User: The target is phosphoglycolate phosphatase from Burkholderiaceae.
Target sequence: MSVRAVIFDFDLTLADSSAAIIECTEYALHRLDASGATHAQIAAVIGLPLQEMFRSLTDDTEPARADAFAQHFVARADEIMVHGTRIYPEVPPLLAQLREQGLAIAIVSSKFRYRIEAILALNGLQSQVDVVIGGEDVQRHKPDPEGLVLALERLDLPAADAIYVGDHAVDAQAAERAGVPFVGAVSGMTSFDAWARAGKQAVPAHIGELAAIVQRMRRGTCDVSS
Starting minibinder: MSEEFREEMASLDPRDPVDVTLYGMALMLLRDYRWYRRRGRRRGRRGLLRAIARRLPFPRPYFAAAIRRRFLPLLRIFLRSLFR

The predicted pose of the binder on its target:
């Protein structure tokens, strides 16, 4: 592998936003008289676009109600999400290590880009990330590859020269459709064993272990000489 | 970027929910601007403006009126640093 960039999902890959997302989801469902989803049900859909979260949690297919859910969610998120999100402790040293090796860093997420930017800035990480593609940047959301295609265009790299790192099945599906090698994170609802059963490599316990995987992928490039 | 834009960003209180949201929007503008500067200026400033406008969260219906009202002055300052 000629890995030249690492592209990350954000929520439950680089940062724990689960408590804040659960609160925003409960608030928005309550505003629509659609309360009742458990924390586990909400956690399982973190990473999907807001309208898809609504449909999954409620089985309500009315587009106007999904849009109203998104409006209430965003209104609450504007109040609490940035301060309610914690970057995983392994992330700052991981990003520094990858950048020291000359790798470009990008984010591709369903989360709104302005929110990702604020969280990165509060944690002193904004200069460590070259490209951010958020939910407002695409018309087709994961598992559609649009976000990854946009990130690759901005990085000026072919799909084979990047890896995508995410915690949800939709991330792996988007990577497959984009032709981008995938590595699973285990900080969301998908375990290491679940990734293995799906035929995907993954970090064993935390995102910091990605560094060793990237090193092995880059060493494999040297083995193709002669 | 202009000193006026940087001073406006520095006036934002990261503890205030509206200000932290505006700060994120300002950082979005800066990242796009820096990317276009690195990719060469052959596309022109109108091309940069169109690319930025396509990626702005405004005028999405989700934002509170207070955020929309306060973002327009910040955007206006940003645009002045790009054009006469």
């Amino acid at each position: 592998m000629s890995v030249r960039a690492v592209i990350f999902d954000f929520d439950l890959t680089l940062a724990d936003s689960s408590a804040a997302i659960i609160e925003c989801t409960e608030y928005a469902l309550h505003r629509l008289d659609a309360s009742g989803a458990t924390h586990a049900q909400i956690a399982a859909v973190i990473g999907l676009p807001l309208q898809e979260m609504f449909r999954s949690l409620t089985d309500d297919t009315e587009p106007a109600r999904a849009d109203a859910f998104a409006q209430h969610f965003v209104a609450r998120a504007d109040e609490i999400m940035v301060h309610g999100t914690r970057i995983y402790p392994e992330v700052p040293p991981l990003l520094a290590q990858l950048r020291e090796q000359g790798l470009a860093i990008a984010i591709v997420s369903s989360k709104f880009r302005y929110r990702i930017e604020a969280i990165l800035a509060l944690n002193g990480l904004q200069s460590q990330v070259d490209v951010v593609i958020g939910g407002e940047d695409v018309q087709r959301h994961k598992p559609d590859p649009e976000g990854l295609v946009l990130a690759l265009e901005r990085l000026d790299l072919p799909a084979a020269d990047a890896i995508y790192v995410g915690d949800h099945a939709v991330d792996a599906q988007a990577a497959e459709r984009a032709g981008v090698p995938f590595v699973g994170a285990v900080s969301g609802m998908t375990s290491f064993d679940a990734w293995a059963r799906a035929g995907k490599q993954a970090v064993p316990a935390h995102i910091g272990e990605l560094a060793a995987i990237v090193q092995r992928m880059r060493r494999g490039t040297c083995d193709v000489s002669s | 970027m202009s000193e006026e834009f940087r001073e406006e960003m520095a006036s934002l209180d990261p503890r205030d929910p509206v200000d932290v949201t505006l700060y994120g929007m300002a950082l979005m503008l800066l990242r796009d601007y820096r990317w276009y500067r690195r990719r060469g200026r052959r596309r022109g400033r109108r091309g940069l403006l169109r690319a930025i406008a396509r990626r702005l969260p405004f005028p999405r219906p989700y934002f509170a009126a207070a955020i929309r009202r306060r973002f327009l002055p910040l955007l206006r300052i940003f645009l002045r640093s790009l054009f006469r």

Advisor: All structures and binding outcomes here are computed, not measured.

User: What does the first step, W35Y+A66E, do?

Advisor: Predicted binding is stronger, and this design becomes the reference. In the binder's second helix, Trp35 lies against target Arg154 and hydrogen-bonds to its backbone; the smaller Tyr35 keeps the contact without the bond. Position 66, in the fourth helix, has no steady contact either way. The contacts don't explain the gain.

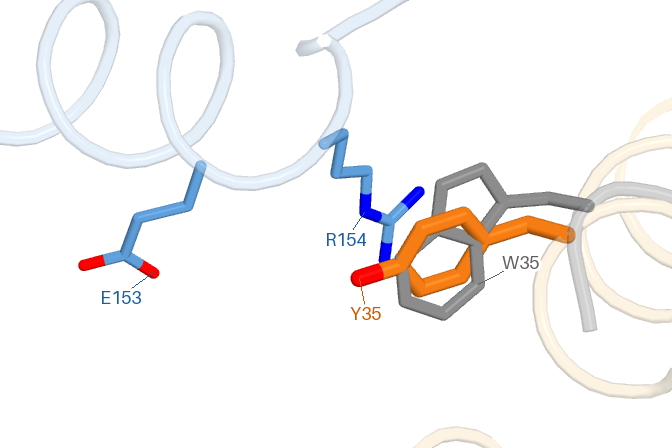
W35Y near target Glu153 and Arg154, with the old side chain gray, the new one orange and target residues blue. Each close-up shows one of several predicted models, with close polar atoms joined by dashes; a bond that most other predictions lack is treated as absent in the text.

User: And D32E+Y35E, both in the second helix?

Advisor: Predicted affinity falls sharply, so the reference stays. Binder Glu32 retains the aspartate's salt bridges to target Arg113 and Arg154, but the longer acid also approaches the target's Asp137. Glu35 still touches Arg154, without an aromatic ring. Charge repulsion or the missing ring could be responsible.

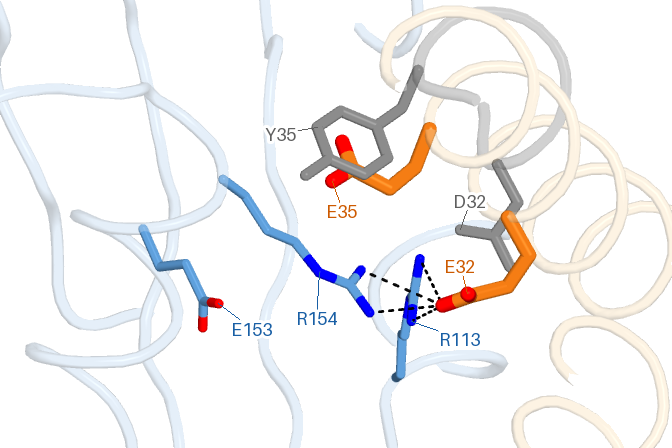
D32E+Y35E with target Arg113, Glu153 and Arg154.

User: What about P17V+R31Y+Y62H?

Advisor: Computed binding drops a long way, and the edits are discarded. Binder Arg31, in the second helix, forms a salt bridge with target Glu117, rests against Val132 and hydrogen-bonds to the backbone of Gln126 and Val129. Tyrosine merely touches Glu117. Val17 and the third helix's His62 only graze the target where their predecessors met its Glu79 and Val74, and the binder shifts. Losing the arginine's network is a plausible cause.

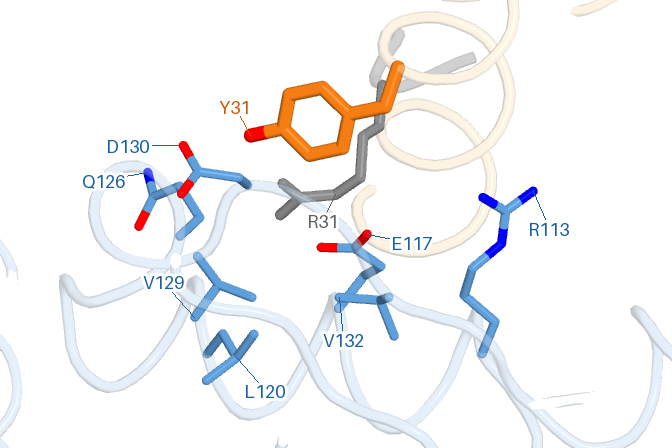
R31Y with target Glu117, Gln126, Val129 and Val132.

User: How does Y23I+G24F+Y62M fare?

Advisor: Predicted binding is far weaker, and the reference stands. No reliable placement emerges, so the new contacts are unknown. In the reference, binder Tyr62 meets target Val74, while the second helix's Tyr23 brushes target Ala121 and Gly24 skims Tyr114, Glu117 and Ala118. Phenylalanine may not fit where glycine sits.

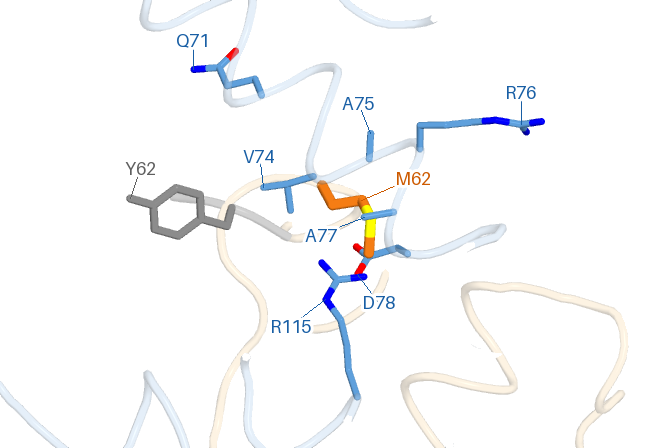
Y62M overlaid on the earlier design's pose, with target Gln71, Val74 and Asp78.

User: Next is M28Q+R55A+L72R.

Advisor: Predicted affinity is about level, so the reference is unchanged. In the second helix, binder Gln28 preserves methionine's contact with target Arg113 and adds a hydrogen bond to the Tyr114 backbone. In the third, removing Arg55 costs a salt bridge to target Asp137 but ends its proximity to the like-charged Arg113 and Arg154, effects that may cancel. Position 72, in the fourth helix, makes no lasting contact.

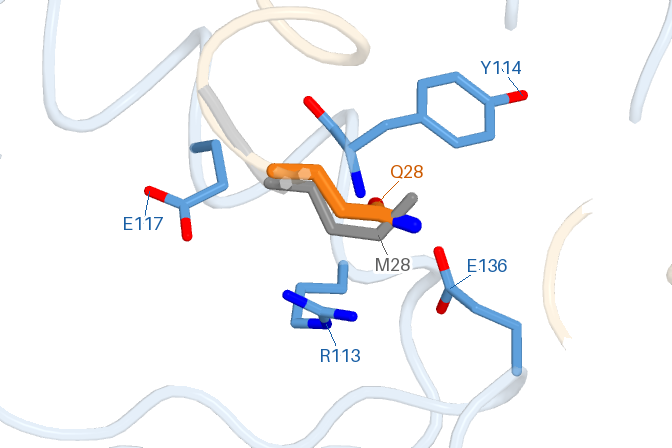
M28Q with target Arg113, Tyr114 and Glu117.

User: What happens with R31Q+D32E+F58H?

Advisor: Computed binding goes down steeply, with no dependable docking, and the edits are dropped. Glutamine cannot reproduce binder Arg31's salt bridge to target Glu117. The step also lengthens Asp32 and replaces the third helix's Phe58, which touches target Glu136, with a more polar ring. Any of these could contribute.

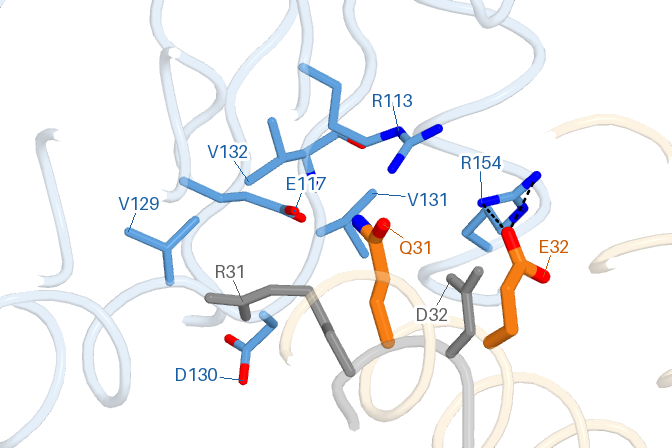
R31Q+D32E with target Arg113, Glu117 and Arg154.

User: And L27M+M28Q+R31D, all in the second helix?

Advisor: The reference holds, as predicted binding is much weaker. Binder Asp31 pairs with target Arg113, but puts a negative charge beside Glu117 and loses the arginine's backbone hydrogen bonds. Met27 keeps leucine's contact with target Gln126 but loses Glu117, while Gln28 hydrogen-bonds to target Glu136. Since step five tolerates Gln28, the charge reversal is the likeliest cause.

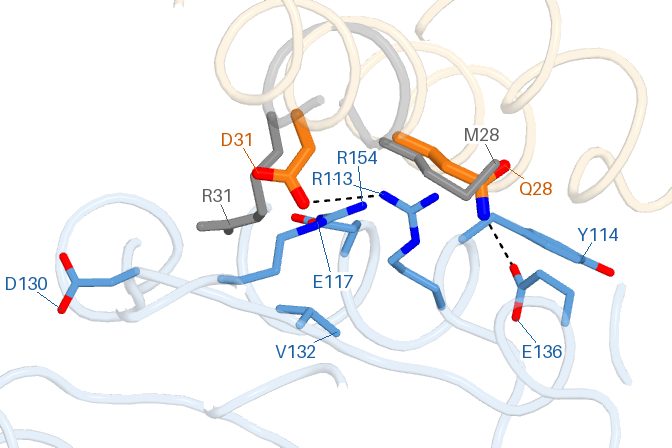
R31D+M28Q with target Arg113, Tyr114, Glu117 and Glu136.

User: What comes of T21V+R55A+P61Q?

Advisor: Predicted affinity rises, making this the new reference. In the second helix, binder Val21 gives up threonine's hydrogen bond to the backbone of target Asp78 and nestles against Asp78 and Tyr114, where a nonpolar branch may fit better. Ala55 again removes both a salt bridge and a positive charge near target arginines. Position 61, in the third helix, still just grazes target Gln71, and binder Pro14 gains contact with target Leu122. R55A also appears in the neutral fifth step, so Val21 may matter, but no edit is isolated.

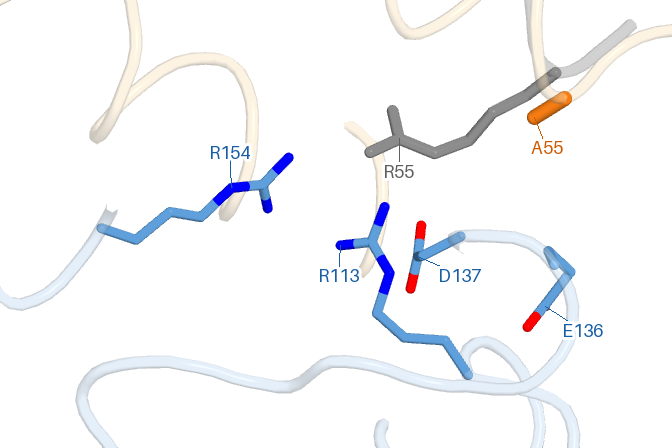
R55A with target Arg113, Asp137 and Arg154.

User: From there, what does P14L+M25R+R68Q do?

Advisor: Computed binding plunges, no trustworthy arrangement appears, and the edits are set aside. In the reference, the binder's loop residue Pro14 touches target Leu122 and hydrogen-bonds through its backbone to His83. Met25, in the second helix, lies against target Tyr114, and Arg68, in the fourth, has no steady partner. Losing proline's rigidity or methionine's nonpolar surface could each hurt.

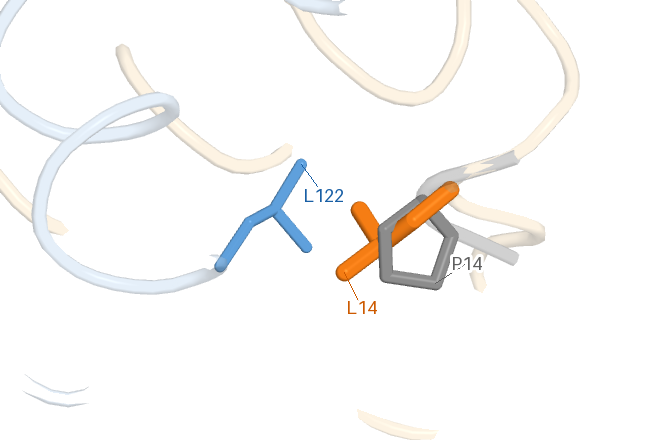
P14L overlaid on the earlier design's pose, with target Leu122.

User: What about M25R+M28Q?

Advisor: Predicted affinity is far lower, again without a credible placement, so the reference remains. Both binder methionines lie against target Tyr114, and Met28 also meets Arg113. Gln28 is tolerated earlier, which points toward Arg25, perhaps because its charge disrupts this nonpolar patch near the target's own arginine.

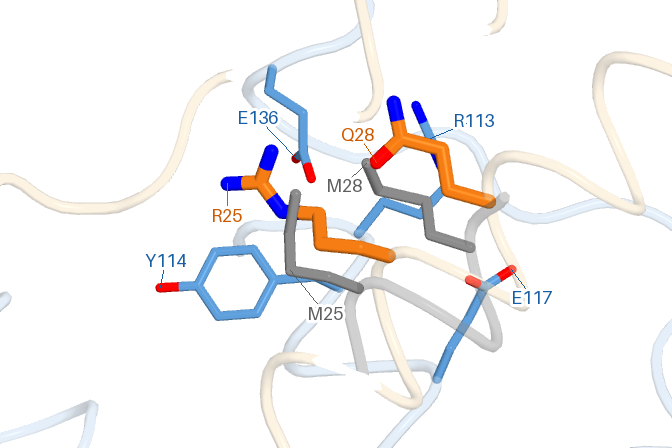
M28Q+M25R with target Arg113 and Tyr114.

User: And M25R+M28Q+P73A?

Advisor: Predicted binding is much weaker than the reference's, and the variant is not kept. Its position on the target is uncertain. Binder Pro73, in the fourth helix, has no regular target contact, and replacing it does not offset the methionine edits.

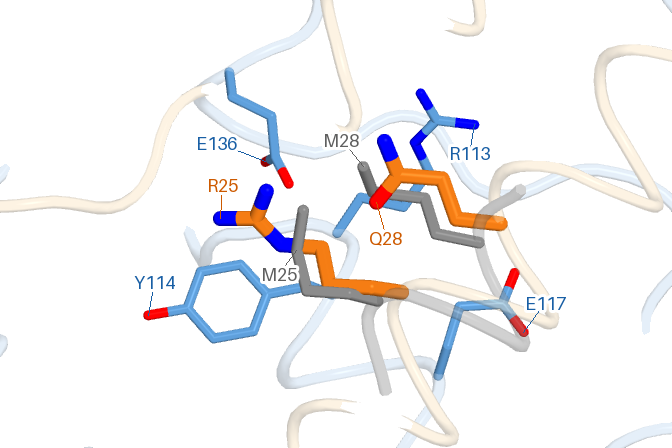
M28Q+M25R beside target Arg113, Tyr114 and Glu117.

User: How about M25R+M28Q+F63E?

Advisor: Computed binding goes down heavily, leaving the reference in place. Binder Arg25 still touches target Tyr114, and Gln28 hydrogen-bonds to that residue's backbone. But the binder's loop residue Phe63 loses its Tyr114 contact on becoming glutamate, and Phe58 leaves target Phe112. Polar groups seem poor substitutes around these aromatic rings.

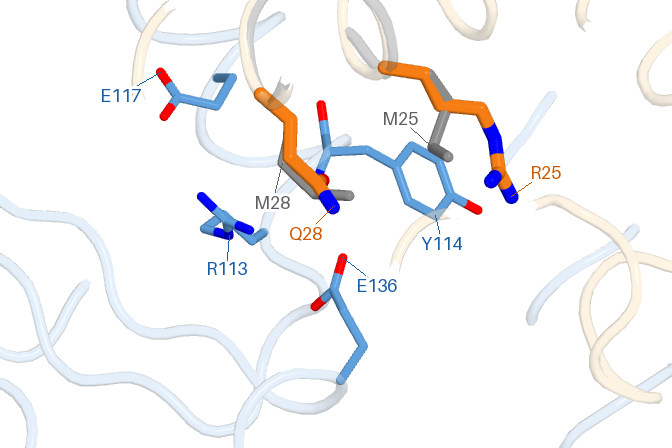
M28Q+M25R near target Tyr114 and Glu136.

User: What does P14L+M25R+M28Q give?

Advisor: A large fall in predicted affinity rules it out. Binder Leu14 keeps the backbone bond to target His83 but loses Leu122. Arg25 and Gln28 both reach target Tyr114, and Gln28 hydrogen-bonds to Glu136, yet the binder shifts, separating its Phe58 from target Phe112 and its Phe63 from Tyr114. Arg25 is common to these last five losses, though never tested alone.

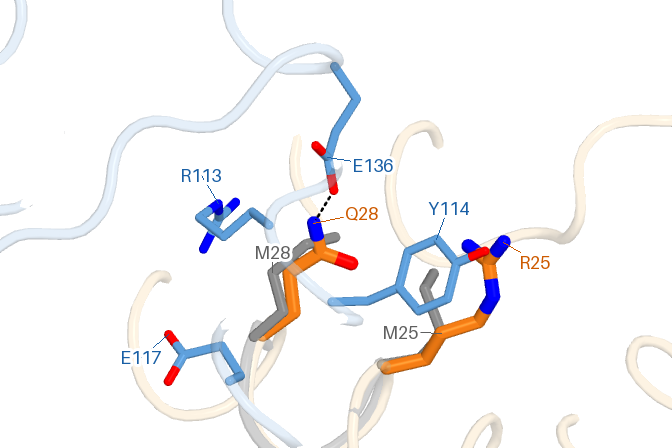
M28Q+M25R with target Arg113, Tyr114 and Glu136.

User: And R15N+V21A+F63H?

Advisor: Predicted binding weakens greatly, with no convincing docking, and the reference is retained. The binder's loop residue Arg15 only brushes target His83, whereas Val21 and Phe63 both lie against target Tyr114. A smaller alanine and a more polar histidine probably cover that ring less well.

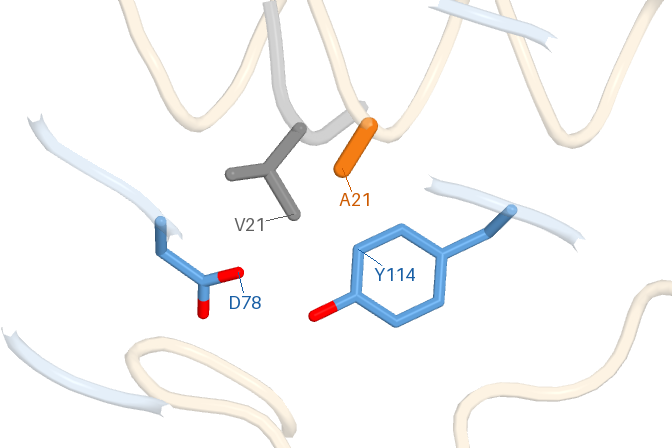
V21A with target Asp78 and Tyr114.

User: What about P14F+R31N+D32S?

Advisor: Computed binding is far lower, so these edits are not adopted. Binder Phe14 preserves proline's contacts with target His83 and Leu122. The short Asn31 makes only a hydrogen bond to target Glu117, and Ser32 loses the salt bridges to Arg113 and Arg154. Binder Tyr36's hydrogen bond to Arg154 also goes. Dismantling this charged network probably explains the drop.

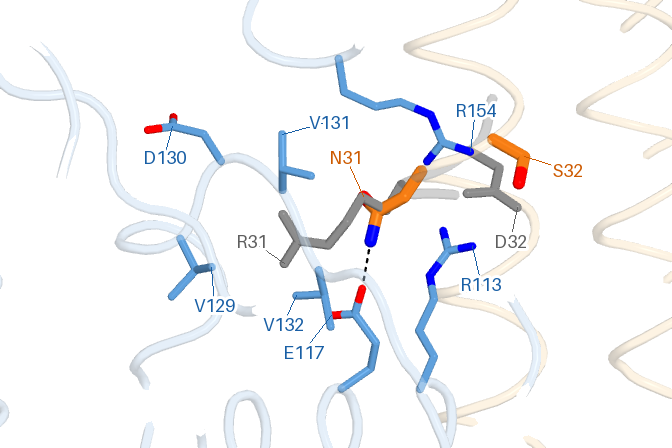
R31N+D32S with target Arg113, Glu117 and Arg154.

User: Which design is best overall, and what does this target want?

Advisor: The best comes from step eight and carries T21V+W35Y+R55A+P61Q+A66E. Its predicted binding is far stronger than the starting design's, with a confidently modelled interface.

Final sequence: MSEEFREEMASLDPRDPVDVVLYGMALMLLRDYRYYRRRGRRRGRRGLLRAIARALPFPRQYFAAEIRRRFLPLLRIFLRSLFR

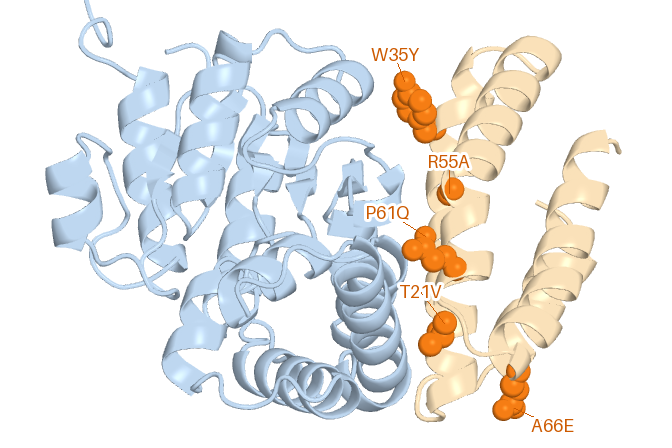
The final complex, with the target pale blue, the binder pale orange and side chains that differ from the start as orange spheres.

The predictions favor nonpolar cover for target Tyr114, supplied by binder Val21, Met25, Met28, Phe58 and Phe63, although position 28 can tolerate glutamine. Alongside, they favor a long, positive Arg31 reaching target Glu117 and the nearby backbone, and a short, acidic Asp32 bridging target Arg113 and Arg154. At the edges, the favored design has binder Tyr35 and Tyr36 at target Arg154, Pro14 at His83 and Leu122, and Tyr62 at Gln51, Gln71 and Val74. Binder Arg55 appears dispensable.

The predictions disfavor variants that replace Arg31 or Asp32, put charge at 25, add bulk at 24, shrink Val21 or make Phe63 polar. Because every step combines edits, each of these preferences remains an inference.